Our starting design was an 88-residue minibinder directed at an alpha/beta fold hydrolase from Streptococcus uberis. It sat with its third strand against a strand of the target, its side chains reaching toward the neighbouring helices and loops. Every structure and every change in binding we will discuss was predicted; none was measured.

The target: MLFHTKSGHHIYYEVHGKGKAIVCFHGNGQSVSYFKPQLPLAAAFQLILIDTPGHGQSSPLKEKLTFAAIATEVKELLDSLDLEDYVLVGHSDGANLAVAFEMYIPKTSQECY

The starting binder: LPLPESVEVFPLPDGNLGLLIRDANGNVSFHYARYDPATDIYATDYDSTDDGRTYRMRARARRLADGRLILRIFDENGLRYEATYERR

On that third strand, Val28 made a backbone-to-backbone hydrogen bond with target Gly90. Asn27 rested on target Ala95, Phe30 on target Ile22, Leu41 and Phe45, and Tyr32 on target Pro40 and Leu41. From the binder's first strand, Phe10 met target Phe45 and Leu12 met target Leu41, while Thr49, on the fourth, lay against target Ser92.

A script chose substitutions in the binder, always applying them to the best design so far, which we will call the incumbent.

## Variant 1: Pro13 and Asp47

We began with Pro13 to Met and Asp47 to Tyr. The loop proline had grazed target Ala43 and Ala44; the fourth-strand aspartate had no lasting contact. The variant came out far behind in the prediction and was dropped. It could not be placed reliably on the target. Perhaps the loop needed proline's rigidity, but either substitution could have been responsible.

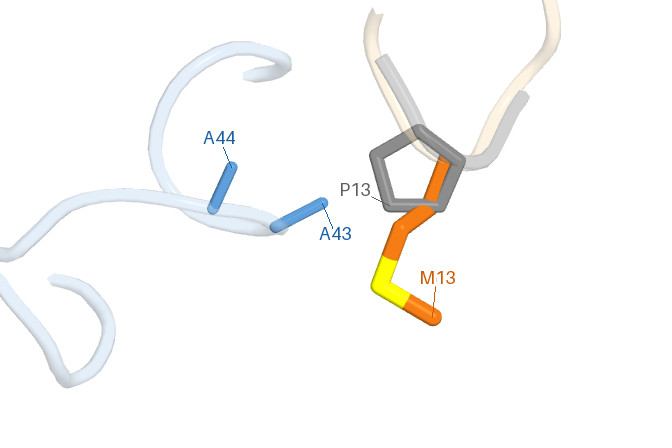
Pro13 to Met, overlaid on the earlier design's pose, with the old side chain gray, the new one orange, and target Ala43 and Ala44 blue. Here and below, any dashes link polar atoms that lie close in one sampled model; the text counts only contacts that most of the models share.

## Variant 2: Asp23 and Pro37

Next came Asp23 to Glu, on the second strand, and Pro37 to Ala, in a binder loop. Neither had touched the target consistently. By the score this variant was far superior, and it became the incumbent. The new residues made no steady contact either, but the backbone of binder Tyr32 gained a hydrogen bond to target Gln38. That suggests an indirect adjustment, which we cannot assign to either substitution.

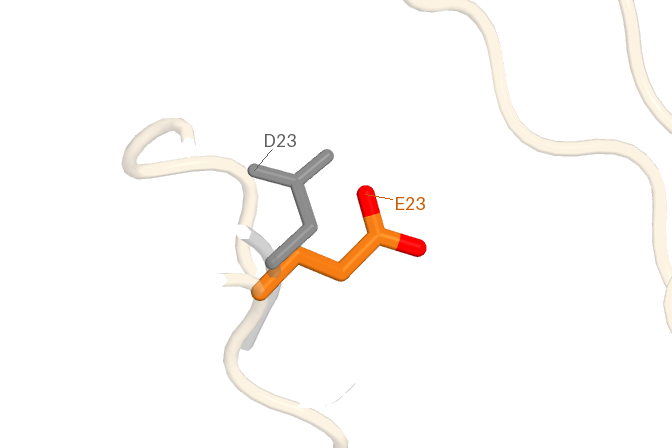
Asp23 to Glu, with no target residue near enough to draw.

## Variant 3: Thr49

Thr49 to Val altered the residue lying against target Ser92. It was expected to enhance affinity, and was carried forward. Valine kept the same contact. It has nearly threonine's shape, with a methyl replacing the hydroxyl, so this spot probably suited a compact, nonpolar side chain.

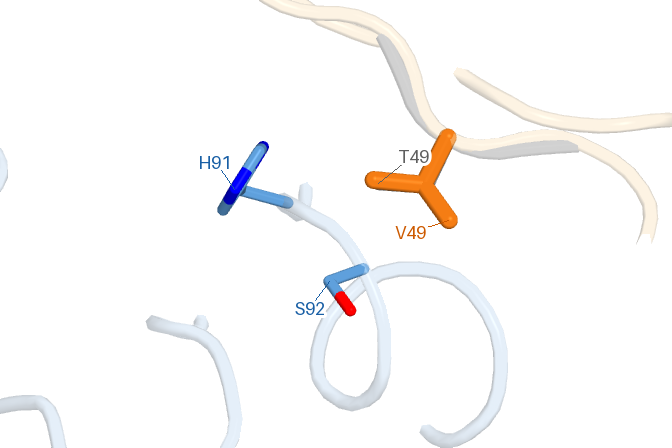
Thr49 to Val beside target His91 and Ser92.

## Variant 4: Ser29

Ser29 to Trp replaced a third-strand residue that had only brushed target Val89 and Gly90. By the model, the result was much less likely to bind, and the incumbent stayed.

The tryptophan lay against target His91, and the surrounding contacts shifted. Binder Asn27 left target Ala95 for His91 and a hydrogen bond to the Ser92 backbone, and binder Phe30 gained target Val89. Meanwhile, Tyr32 lost its bond to target Gln38, and Val49 lost target Ser92. The bulky ring apparently pushed the binder into a poorer fit.

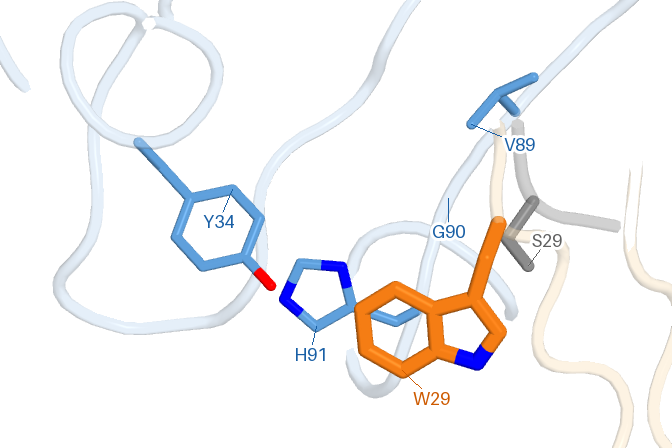
Ser29 to Trp among target Tyr34, Val89, Gly90 and His91.

## Variant 5: Glu5

Glu5 to Leu removed a charge from the first strand, at a position with no regular partner on the target. The prediction came out about level, so the glutamate was retained. Leucine found no partner either, which probably explains the indifference.

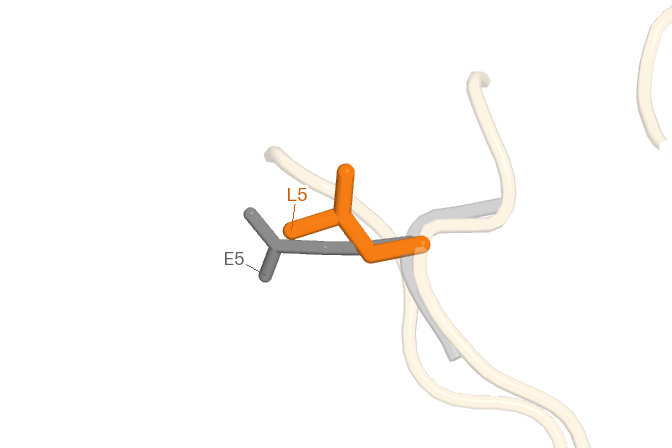
Glu5 to Leu, with no target residue within drawing distance.

## Variant 6: Val28

Val28 to Thr changed the residue whose backbone paired with target Gly90. This was expected to reduce affinity sharply, and was not kept. The backbone hydrogen bond survived, so the contacts alone did not explain the loss. Plausibly, a hydroxyl in nonpolar surroundings gave up water without finding a replacement partner.

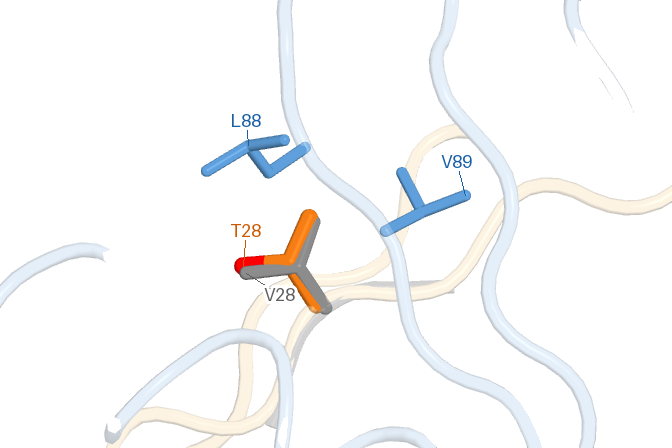
Val28 to Thr next to target Leu88 and Val89.

## Variant 7: Phe30 and Asp47

Here Phe30 to Leu came with Asp47 to Asn. The phenylalanine had nestled among target Ile22, Leu41 and Phe45, and in this incumbent Asp47 made a backbone hydrogen bond to target His91. The pair was far inferior by the score and was set aside. Leucine reached the same residues as the ring had, while Asn47 held no steady contact. A less well filled hydrophobic patch, the missing bond, or both could account for it.

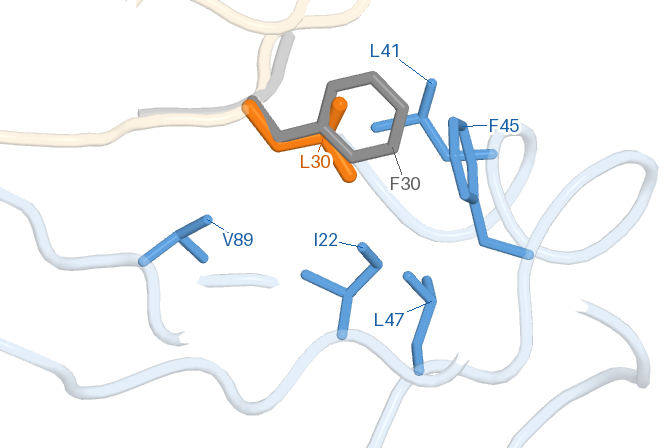
Phe30 to Leu with target Ile22, Leu41, Phe45, Leu47 and Val89.

## Variant 8: Ser29 and Phe30

Ser29 to Glu and Phe30 to Tyr changed two neighbours, one skimming target Val89 and Gly90, the other seated on target Ile22, Leu41 and Phase45. The incumbent remained far ahead in the prediction. No dependable bound arrangement emerged for the variant. A charge beside the paired strands might have been costly, as might a hydroxyl in the hydrophobic patch.

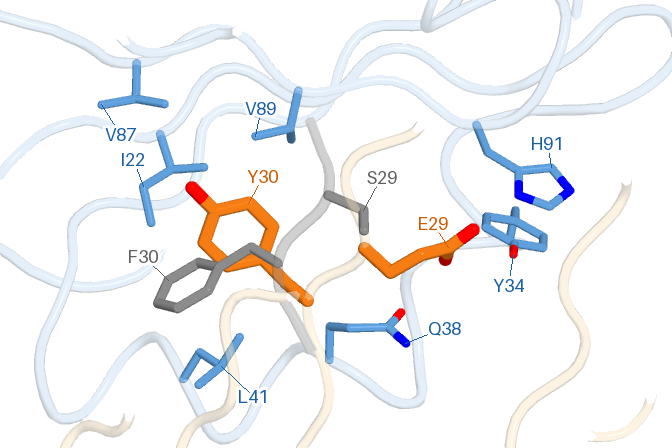
Phe30 to Tyr and Ser29 to Glu amid target Ile22, Tyr34, Gln38, Leu41, Val87, Val89 and His91.

## Variant 9: Leu17 and Phe30

Leu17 to Met, at a second-strand position without stable target contact, accompanied Phe30 to Arg on that same hydrophobic patch. The model judged binding far less likely, and both were discarded. The variant's position on the target was uncertain. Burying arginine's charge is the natural suspect, although the methionine was never tested alone.

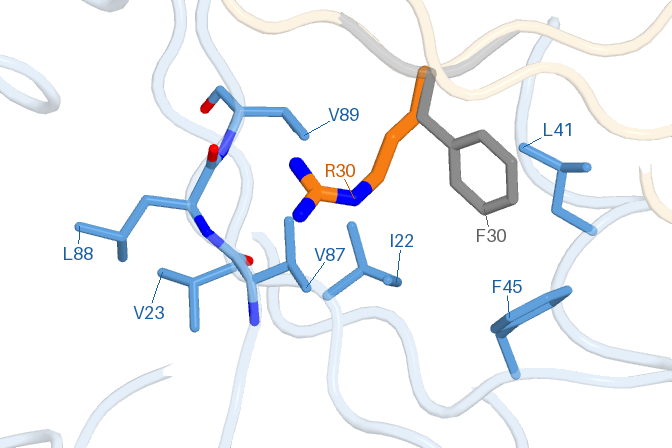
Phe30 to Arg, overlaid on the earlier design's pose, with target Ile22, Val23, Leu41, Phe45, Val87, Leu88 and Val89.

## Variant 10: Phe10 and Asp40

Then came Phe10 to Tyr and Asp40 to Arg. The ring had leaned on target Phe45; the aspartate, on the binder's fourth strand, had no consistent contact. This variant came out ahead in the prediction and took over as incumbent. Tyrosine still met Phe45, and arginine found no steady partner. The unchanged contacts did not explain the gain or tell us which substitution produced it.

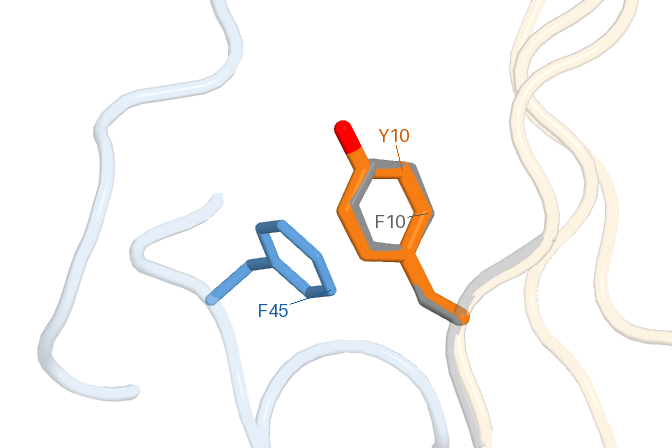
Phe10 to Tyr beside target Phe45.

## Variant 11: Val49

Val49 to Tyr put a large ring where valine had touched target Ser92. It was inferior by the score, so valine stayed. Tyrosine reached target Ser92, Asp93 and Asn96, but binder Leu20 lost a contact that the incumbent made with target Val87. The extra bulk may have widened the local contact at the expense of the overall fit.

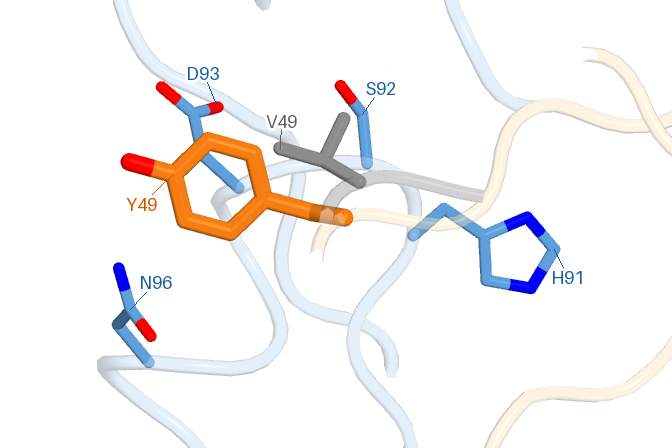
Val49 to Tyr with target His91, Ser92, Asp93 and Asn96.

## Variant 12: Tyr10 and His31

Tyr10 to Leu was paired with His31 to Ser. The tyrosine had rested on target Phe45, and the third-strand histidine had lightly touched target Gln38 and Leu41. Together they were expected to reduce affinity greatly, and neither was kept. The model could not settle on a complex. Losing the ring against Phase45 may have mattered, but so may losing the histidine.

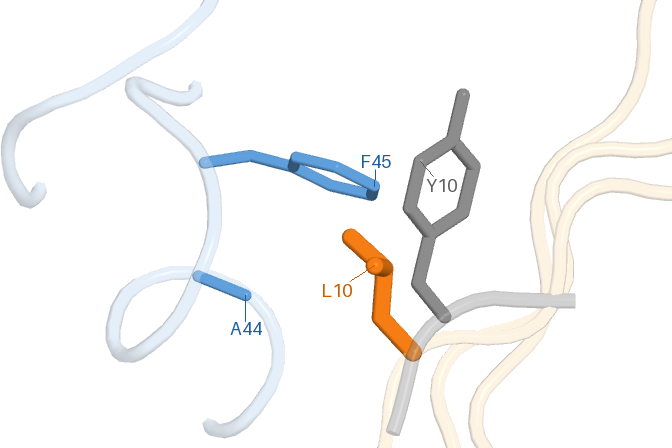
Tyr10 to Leu near target Ala44 and Phe45.

## Variant 13: Tyr32

Tyr32 to Gln replaced a residue that lay across target Pro40 and Leu41 and bonded through its backbone to target Gln38. It fell far behind in the prediction, leaving the incumbent in place. There was no trustworthy pose to inspect. Since glutamine can offer the same backbone bond, the likelier loss was the broad aromatic surface against the target helix.

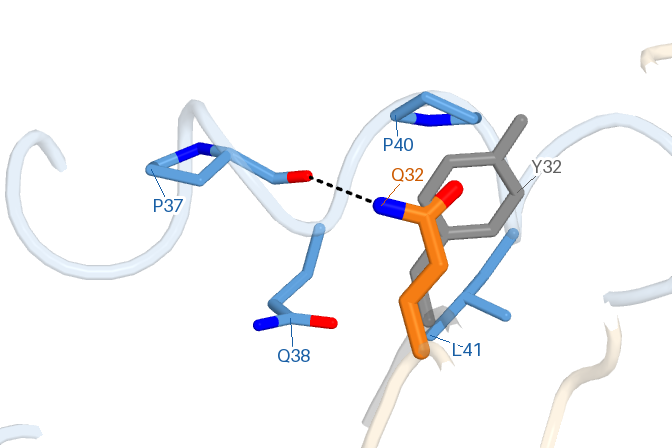
Tyr32 to Gln with target Pro37, Gln38, Pro40 and Leu41.

## Variant 14: Asn27 and Ser29

Asn27 to Arg arrived with Ser29 to Thr. The asparagine had sat on target Ala95, and the serine had just reached target Val89 and Gly90. By the score the variant was greatly inferior, and it was dropped.

Arginine kept Ala95 and added a hydrogen bond to target Asn96, threonine kept serine's faint contacts, and binder Val28 and Phe30 both gained target Val89. These additions did not explain the result. Crowding at position 29 and the cost of restraining a long, charged side chain were both possible.

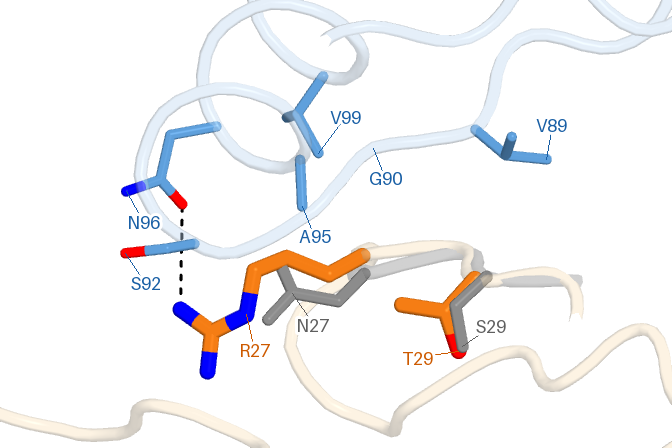
Asn27 to Arg and Ser29 to Thr with target Val89, Gly90, Ser92, Ala95, Asn96 and Val99.

## Variant 15: Leu12 and Val28

Leu12 to Phe and Val28 to Met enlarged the residue touching target Leu41 and the one paired with target Gly90. Binding became much less likely, by the model, and the incumbent stood. The variant had no convincing placement. Either larger side chain might have overfilled its space, and methionine also favors strands less than valine does.

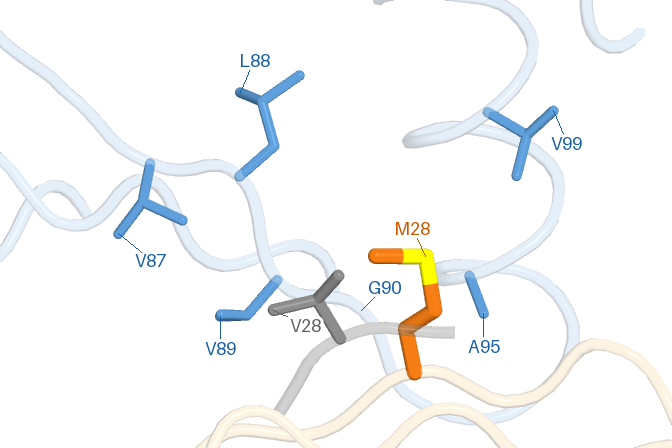
Val28 to Met among target Val87, Leu88, Val89, Gly90, Ala95 and Val99.

## Variant 16: Leu20 and Val49

Leu20 to Met was combined with Val49 to Tyr; the old residues had contacted target Val87 and Ser92, respectively. The variant came out behind in the prediction and was not adopted. Methionine held Val87, and tyrosine touched target Ser92 and Asp93. Binder Ser29 gained target His91, while Phe30 gained target Val89 and a backbone hydrogen bond to His91. Because tyrosine had also lost on its own, its bulk was the likelier cause, even with the Val87 contact preserved.

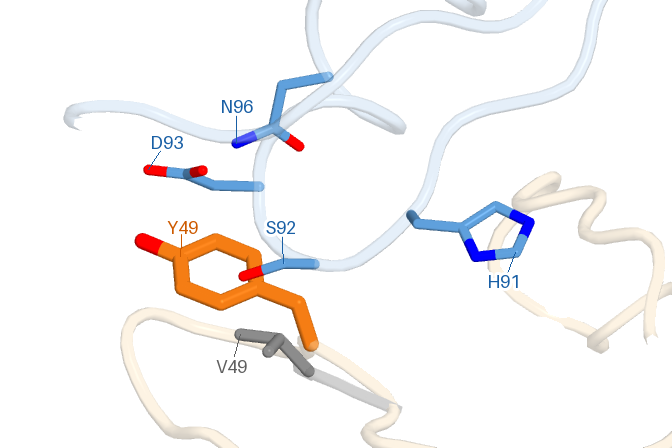
Val49 to Tyr beside target His91, Ser92, Asp93 and Asn96.

## What the predictions favor

The best design was variant 10, far superior to the start by the score and modelled with a confident interface. It carried Phe10 to Tyr, Asp23 to Glu, Pro37 to Ala, Asp40 to Arg and Thr49 to Val.

Its sequence: LPLPESVEVYPLPDGNLGLLIREANGNVSFHYARYDAATRIYATDYDSVDDGRTYRMRARARRLADGRLILRIFDENGLRYEATYERR

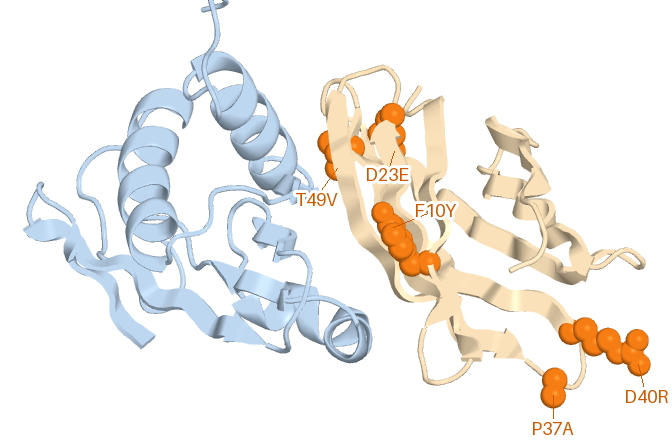
The whole final complex, with the target pale blue, the binder pale orange, and side chains that differ from the start as orange spheres.

So what did this target want? The predictions favored a binder strand paired with target Gly90, with a nonpolar, branched valine at position 28 and a small serine at 29. They favored aromatic rings alongside: Phe30 on target Ile22, Leu41 and Phase45, Tyr32 on target Pro40 and Leu41 with its backbone bonded to Gln38, and Tyr10 on target Phase45. Binder Leu12, Pro13, Leu20 and Asn27 completed the interface, though none was varied alone. At position 49, against target Ser92, compact valine was preferred to both threonine and tyrosine.

The predictions argued against a hydroxyl at binder position 28, bulk at 29 or 49, and removing the ring at 32. Every replacement of Phe30 also lost heavily, though always alongside another substitution. Added contacts were a poor guide, and the largest predicted gain came from residues with no steady contact at all. The favored approach was to preserve the central strand and its aromatic packing, and to explore modest changes around it.